The most distinctive residue of this site is a tyrosine, the only aromatic side chain in it. It stands at the start of a strand, just after a short glycine-serine turn, and offers both a flat ring and a polar hydroxyl. Around it lie leucines, isoleucines and valines, which favor nonpolar partners, and several charged residues, which favor partners of opposite charge. The target is a DUF4258 domain-containing protein from Paenibacillaceae, and the binder is a minibinder of 63 residues, built mainly from two helices. The binding effects described here are plausible, but they and the structures are computed predictions, not measurements.

Target sequence: MNQDDAILKVIKKLSDLGSYILTNHATDQRIVRGMSIQDVEDVLCNPTKIIRTDVINSISTYKIEGGFKKQRLAVEISGQNVVIVITAMD

Starting binder sequence: MLKPMTPEQEREMKAQVAIIGQRAAQIASALFSGDEELAKRLRKENHGNKLEADKLWAKYRLQ

This is the structural model for those sequences.
Amino acid sequence: MNQDDAILKVIKKLSDLGSYILTNHATDQRIVRGMSIQDVEDVLCNPTKIIRTDVINSISTYKIEGGFKKQRLAVEISGQNVVIVITAMD
Amino acid sequence: MLKPMTPEQEREMKAQVAIIGQRAAQIASALFSGDEELAKRLRKENHGNKLEADKLWAKYRLQ
């Protein structure tokens, strides 16, 4: 299993259990883009690929795509095993 | 266009995000401890918290 598949599996596992949260910015961005909470959960619970990985202050941010609508979110995984949604994007 | 929040509204929303995040970490901890029933209960409760926080975000940012 390659690195991307392992990361996507972790994101799905935590998200299926509800171990995720959106920052204030992510909430603003999802509302602006018309994404419901259910749309966000669909991406997090059904991630299909990592578009890009960025490292900011030694923290990896994953741009993922997923769900029925093939929507995209930028996420981090905290040391407390929480998926943190940083923003929503096209 | 999103409305700016007052400092009091921003503090309230940050506190709600922090509470939801703490409960998310508790869900993961319960799962790793093998307490699936606790994890399921916390998941259900935290899902409700997220929906209520979403309503409050919309109230402050869209009105």

The tyrosine is Y20 of the target. On the same face, the target's helices present L14, L17, D28, R30, I31, V32, I37 and E41, among others, while I21, L22 and V82 lie in strands. The model did not place the starting binder on this surface with any certainty, so its contacts could not be read, and the first mutations have to be judged from their chemistry alone.

The first trial made the mutation L2→A, in the loop that precedes the binder's first helix. With L2→A, the binder was expected to bind less tightly. No reliable contact was available for either side chain. Alanine keeps the nonpolar character of leucine but much less of its surface, so a loss of nonpolar contact is a possible reason. The parent sequence stayed as it was.

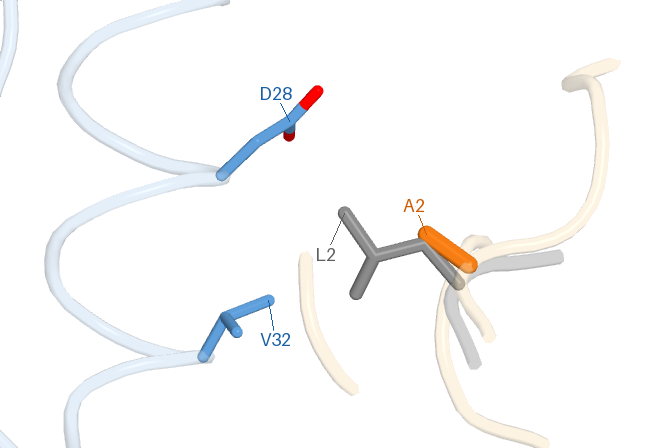
Close-up of L2→A, with the old side chain in gray, the new one in orange and target residues D28 and V32 in blue. Each close-up shows one of several predicted models, with close polar atoms joined by dashes; some don't hold up in repeat predictions, and the text doesn't count them.

Next came H47→N, near the middle of the binder's second helix. With H47→N in place, predicted binding to the target was about the same as for the parent sequence. Both side chains are polar and able to hydrogen-bond, and asparagine is the smaller, so the exchange was a mild one. With no dependable pose before or after, nothing firmer can be said. The mutation was not carried forward.

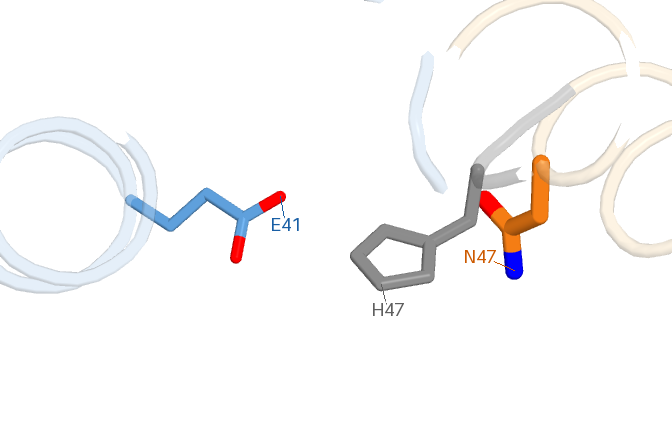
Close-up of H47→N, with target residue E41.

The third trial combined D54→F and R61→Y, both in the second helix. Judged against the parent sequence, D54→F with R61→Y was predicted to confer diminished binding to the target. The pair removed one negative and one positive charge and put an aromatic ring in place of each. On a surface that carries charges of both signs, that may have cost favorable attractions, although the model showed no trustworthy contacts to confirm it. Nor can the loss be assigned to either mutation, since they were made together. The parent sequence was kept.

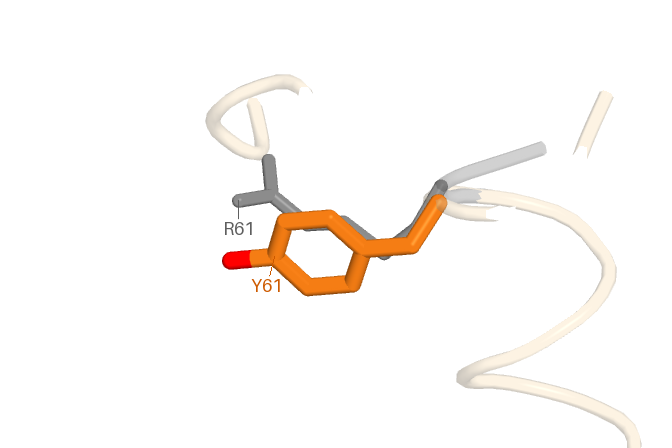
Close-up of R61→Y, with no target residue near enough to be drawn.

Trial four was Q22→M, in the first helix. Per the model, Q22→M probably left recognition of the target intact. Methionine is similar in length to glutamine but nonpolar. One reading is that this position did not depend on a polar group, but the contacts were too uncertain to test it. The parent sequence did not change.

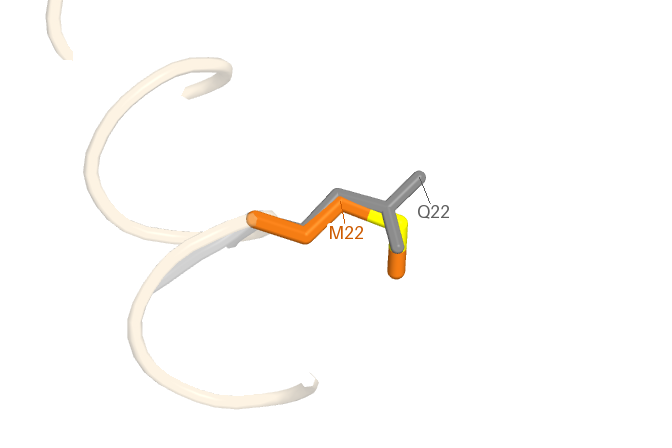
Close-up of Q22→M, with no target residue near enough to be drawn.

The fifth trial made K50→F, in the second helix. With K50→F, the binder was expected to bind less tightly. The mutation exchanged a long, flexible, positively charged side chain for a rigid aromatic one. Loss of the charge or the bulk of the ring could be responsible, and without a reliable pose the two cannot be separated. Lysine remained at position 50.

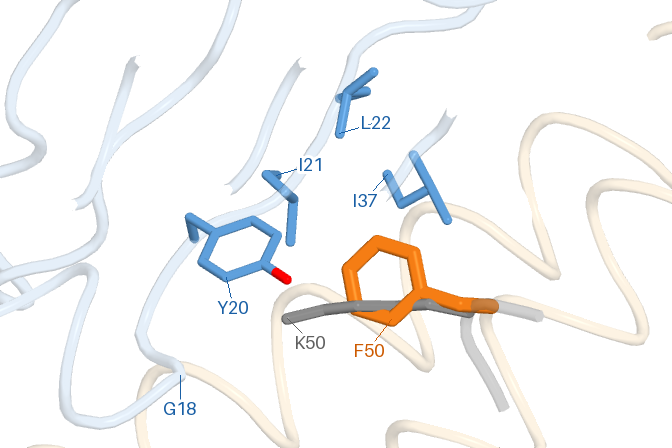
Close-up of K50→F, with target residues G18, Y20, I21, L22 and I37.

Trial six was V17→I, in the first helix. With V17→I in place, predicted binding to the target was about the same as for the parent sequence. Isoleucine is valine with one more carbon, so the side chain stayed nonpolar and branched and grew only a little. So small a change would be expected to have little effect. The parent sequence retained its valine.

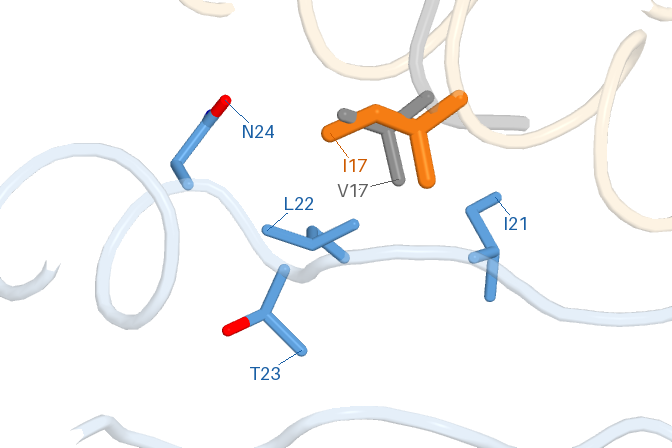
Close-up of V17→I, with target residues I21, L22, T23 and N24.

The seventh trial paired L2→D with K50→F. Judged against the parent sequence, L2→D with K50→F was predicted to confer diminished binding to the target. K50→F had already given a loss by itself, so this result does not show what L2→D added. Aspartate did replace a nonpolar side chain with a charged one, a larger change of character than alanine had made at the same position. Neither mutation was kept.

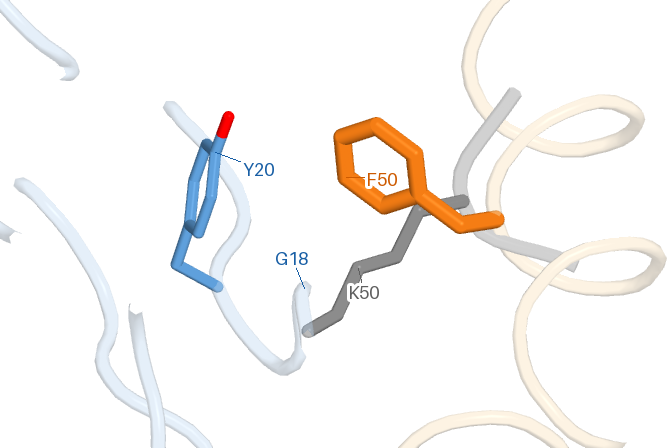
Close-up of K50→F from the paired trial, with target residues G18 and Y20.

Trial eight was G21→E, in the middle of the first helix. Per the model, G21→E probably impaired recognition of the target. Glycine has no side chain, whereas glutamate is long and negatively charged. The added size, the added charge or both may have been unwelcome, but the contacts were not resolved well enough to say. Glycine stayed in the parent sequence.

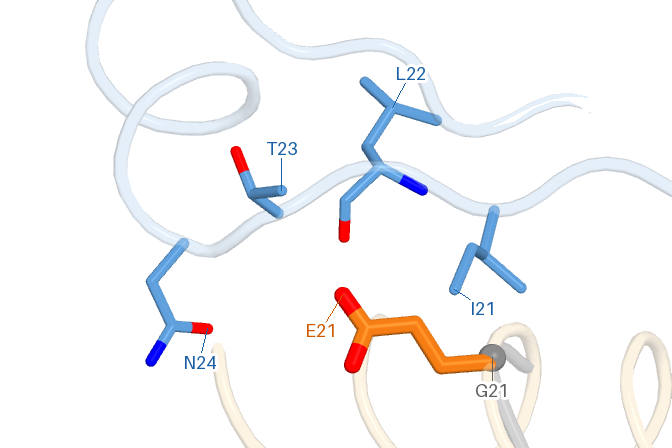
Close-up of G21→E, with target residues I21, L22, T23 and N24.

The ninth trial returned to that glycine, joining G21→M to M13→H, also in the first helix. With M13→H and G21→M, the binder was expected to bind less tightly. Methionine is uncharged, so if G21→M was the cause, size would be the simpler explanation at position 21. M13→H was never separated from it, however, and may have contributed. The parent sequence was still the starting one.

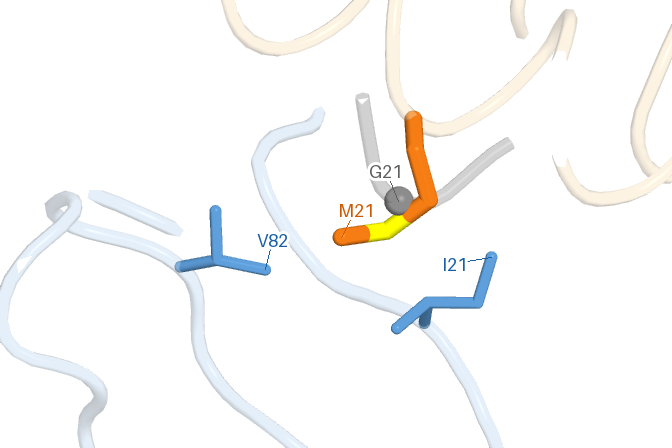
Close-up of G21→M, with target residues I21 and V82.

Trial ten made W57→H, toward the end of the second helix. With W57→H in place, predicted binding to the target was far stronger than for the parent sequence. The binder now had a pose the model could support. In it, H57 lay against the target's N24 and T27 and hydrogen-bonded to D28. No dependable contact had been seen for W57, so only the new state can be described. Histidine is smaller and more polar than tryptophan, which plausibly suits a patch made of an asparagine, a threonine and an aspartate. This mutation was carried forward, and H57 became part of the parent sequence.

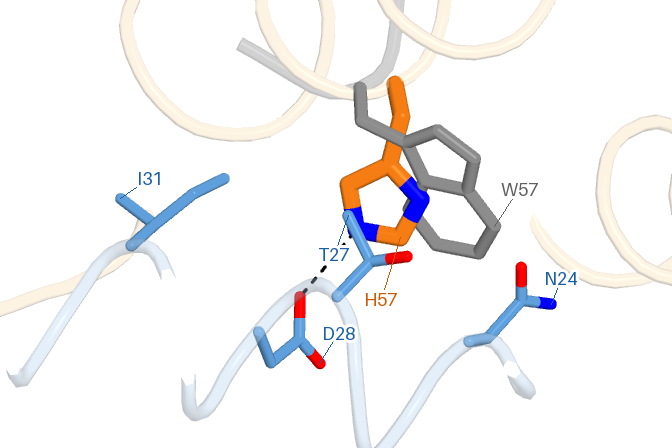
Close-up of W57→H, with target residues N24, T27, D28 and I31.

The eleventh trial made K50→A and D54→S together. Judged against the parent sequence, K50→A with D54→S was predicted to confer greatly diminished binding to the target. In the parent, the side chain of K50 hydrogen-bonded to the backbone of the target's G18 and Y20 and lay along Y20, while D54 formed a salt bridge with R30 and touched I37. With both replaced, the model no longer gave a dependable pose. Neither alanine nor serine carries a charge, so the lost salt bridge is a likely part of the cause, but the two mutations were not tested apart. Both were set aside.

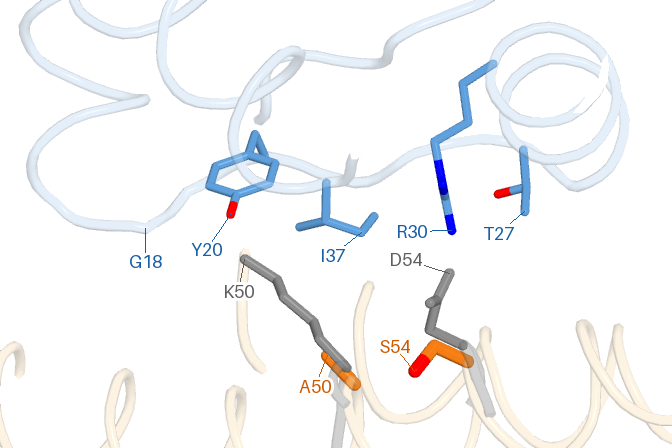
Close-up of D54→S and K50→A, with target residues G18, Y20, T27, R30 and I37.

Trial twelve was R43→K, at the front of the second helix. Per the model, R43→K probably left recognition of the target intact. The arginine side chain had hydrogen-bonded to the backbone of the target's D16 and rested on L17, and the lysine did both as well. Both are long and positively charged, which fits the lack of any change. The parent sequence kept R43.

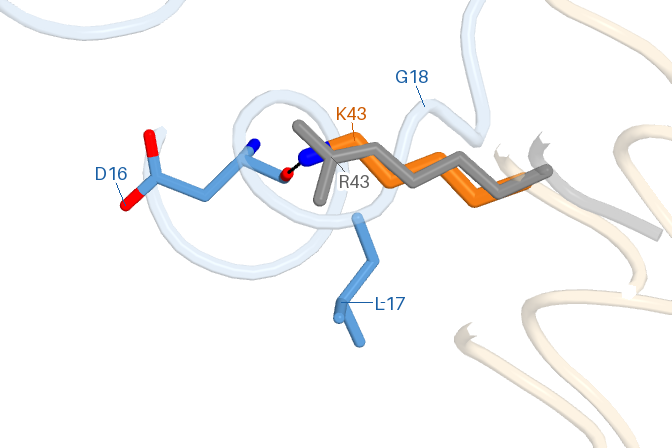
Close-up of R43→K, with target residues D16, L17 and G18.

The thirteenth trial made A24→S, in the first helix. With A24→S, the binder was expected to bind just as tightly. Through its backbone, residue 24 hydrogen-bonded to the target's S19 before and after, and its side chain stayed against S19 and V82. Serine added a hydrogen bond from its side chain to the backbone of Y20, yet the prediction did not improve. The cost of burying a polar hydroxyl may have offset the gain. Alanine was retained.

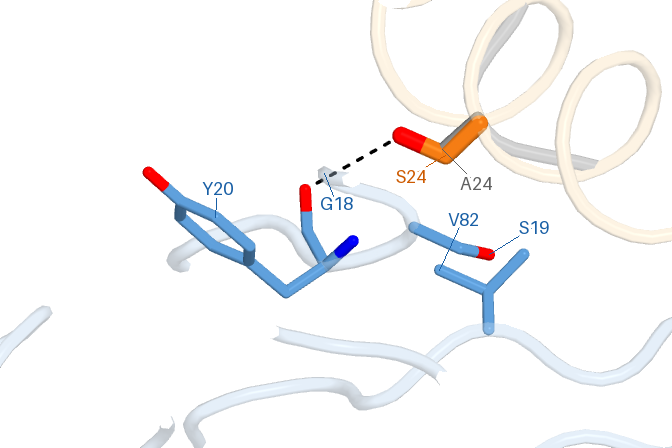
Close-up of A24→S, with target residues G18, S19, Y20 and V82.

Trial fourteen combined K14→A, in the first helix, with D54→Y, in the second. With K14→A and D54→Y in place, predicted binding to the target was far weaker than for the parent sequence. K14 had made only a marginal contact with the target's N24, whereas D54 held its salt bridge with R30 and touched I37. The variant had no dependable pose. Tyrosine can hydrogen-bond but has no negative charge to pair with R30, which makes D54→Y the likelier source of the loss, though the pairing leaves this unproven. The parent sequence was unchanged.

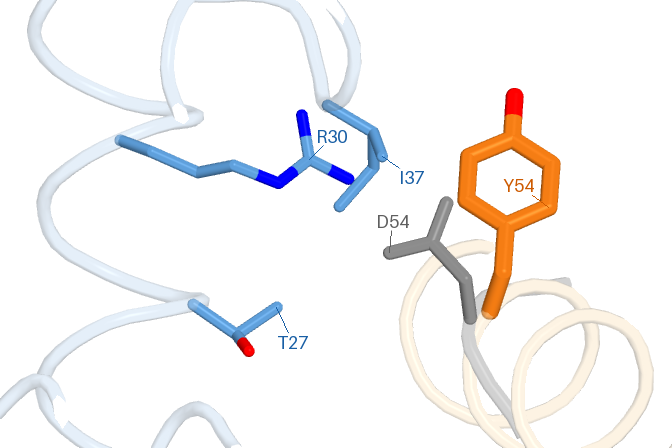
Close-up of D54→Y, with target residues T27, R30 and I37.

Trial fifteen was L2→F. Judged against the parent sequence, L2→F was predicted to confer diminished binding to the target. L2 had rested on the target's D28 and V32, and F2 kept both and reached I31 too. Elsewhere, M13 gained a contact with N24 while H57 lost its own. The contacts at position 2 therefore do not explain the result. The disturbance at H57 is a possible clue, perhaps a consequence of the larger ring. Leucine stayed.

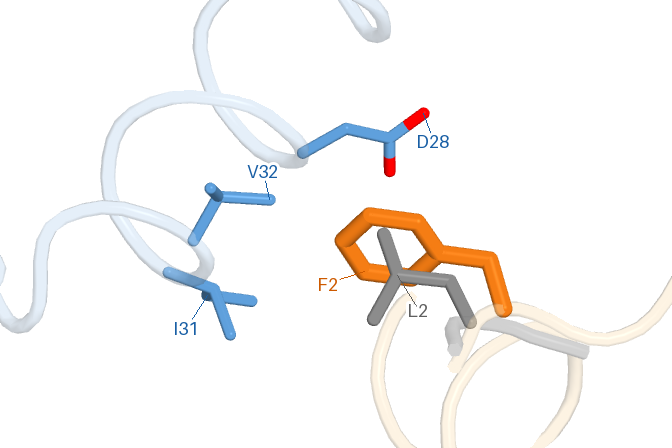
Close-up of L2→F, with target residues D28, I31 and V32.

The sixteenth trial made I20→Y, in the first helix. Per the model, I20→Y probably impaired recognition of the target severely. Both side chains lay against the target's I21, and the tyrosine also hydrogen-bonded to the backbone of L22. Meanwhile, the neighboring V17 lost its contact with I21. Tyrosine is larger and more polar than isoleucine, so it may have been a poorer fit in this nonpolar spot, but the listed contacts hardly account for so large a loss. Isoleucine was kept.

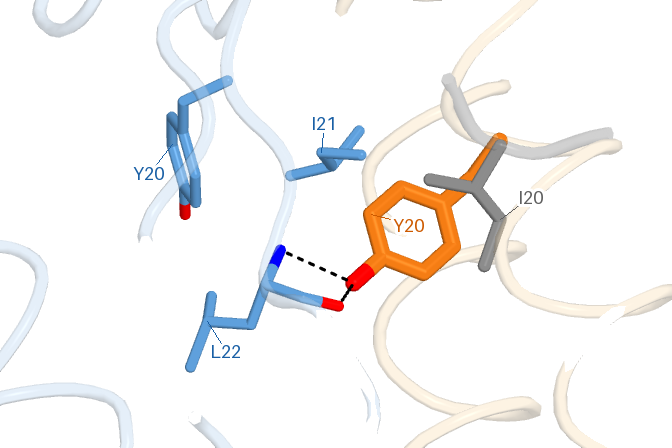
Close-up of I20→Y, with target residues Y20, I21 and L22.

Trial seventeen joined M13→Q to D54→A. With M13→Q and D54→A, the binder was expected to bind far less tightly. M13 had only grazed the target's N24, while D54 again gave up its salt bridge with R30 and its contact with I37. Once more the model lost a dependable pose. Alanine cannot replace the negative charge, the simplest explanation available, although M13→Q was not tested alone. The parent sequence kept D54.

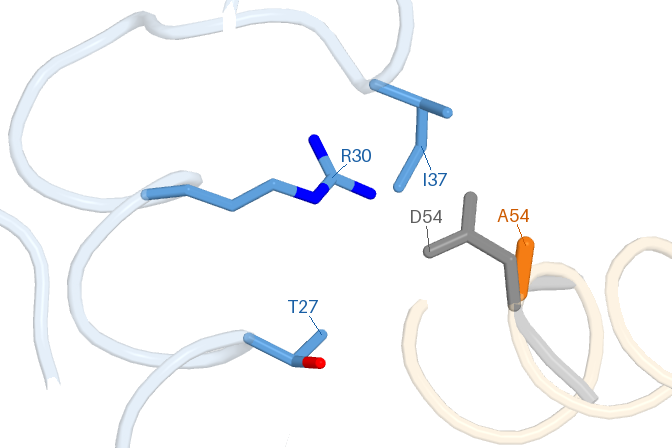
Close-up of D54→A, with target residues T27, R30 and I37.

The eighteenth trial combined R43→K with K50→L. With R43→K and K50→L in place, predicted binding to the target was stronger than for the parent sequence. K43 repeated the contacts of R43 with D16 and L17. L50 gave up the lysine's hydrogen bonds to the backbone of G18 and Y20 but stayed against Y20 and added I37. Nearby, H47 gained a hydrogen bond to E41, and L51 a contact with I37. Because R43→K alone had made no difference to this same parent, the gain probably came from K50→L, whose nonpolar side chain suits I37. Both mutations were carried forward.

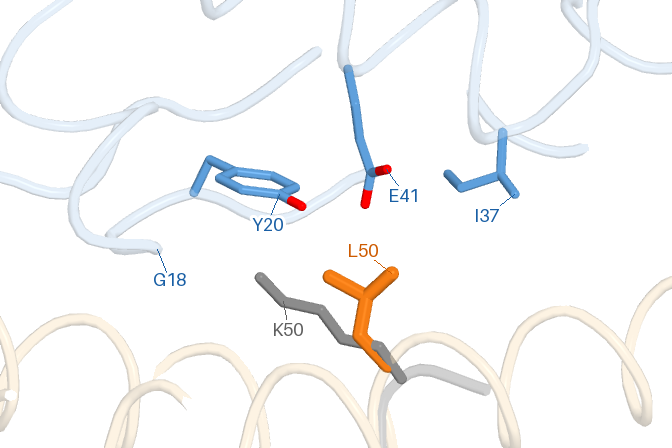
Close-up of K50→L, with target residues G18, Y20, I37 and E41.

Trial nineteen was L31→A, near the end of the first helix. Judged against the parent sequence, L31→A was predicted to confer improved binding to the target. Residue 31 touched the target's L17 before and after. The neighboring F32 gained contacts with L14 and L17, while A28 lost one with N81 and D54 lost one with I37. The smaller alanine may have left more room for F32 to meet the two leucines. This mutation was carried forward too.

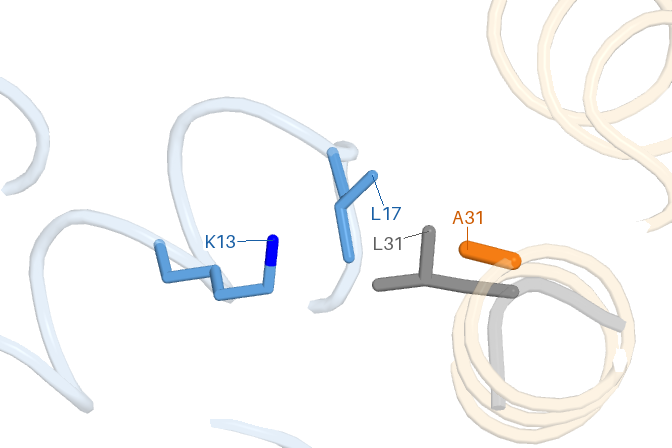
Close-up of L31→A, with target residues K13 and L17.

The last parent sequence was the best of all, with far stronger predicted binding than the starting binder. It differs from it by R43→K, K50→L, L31→A and W57→H.

Final binder sequence: MLKPMTPEQEREMKAQVAIIGQRAAQIASAAFSGDEELAKRLKKENHGNLLEADKLHAKYRLQ

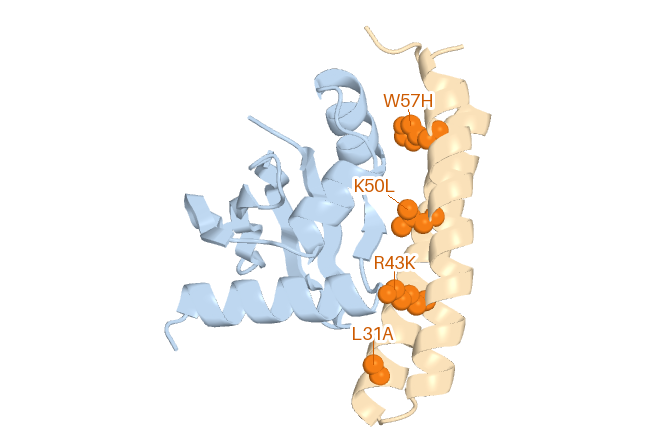
The whole final complex, with the target in pale blue, the binder in pale orange and the side chains that differ from the start as orange spheres.

What the predictions favored was a nonpolar core with charged and polar partners placed beside it. In the first helix, V17 and I20 met the target's I21, A24 fitted closely against S19 and V82, and A31 left F32 in contact with L14 and L17. These positions called for nonpolar side chains of the right size: valine and isoleucine were equivalent at 17, while tyrosine at 20 was costly. Position 21 seemed best left as glycine, though only glutamate was tested there alone. At position 2, leucine was favored over both the smaller alanine and the larger phenylalanine.

In the second helix, position 50 favored leucine, against Y20 and I37. Phenylalanine there was unfavorable in the starting binder, so being nonpolar was not enough. Position 43 needed a long, positively charged side chain to reach the backbone of D16, and arginine and lysine served equally. Position 57 favored histidine, beside N24, T27 and D28. Position 54 most likely needs its aspartate for R30: every variant without it was predicted to be worse, though each carried a second mutation. R61 formed a salt bridge with D28 in the final model, and its only replacement was tested alongside a change at 54, so keeping it is sensible but less certain.

The changes to avoid, then, are those that remove the negative charge facing R30, put bulk at positions 20 or 21, or trim the leucine at position 2. An added hydrogen bond or contact is no guarantee of a gain, as A24→S and L2→F showed.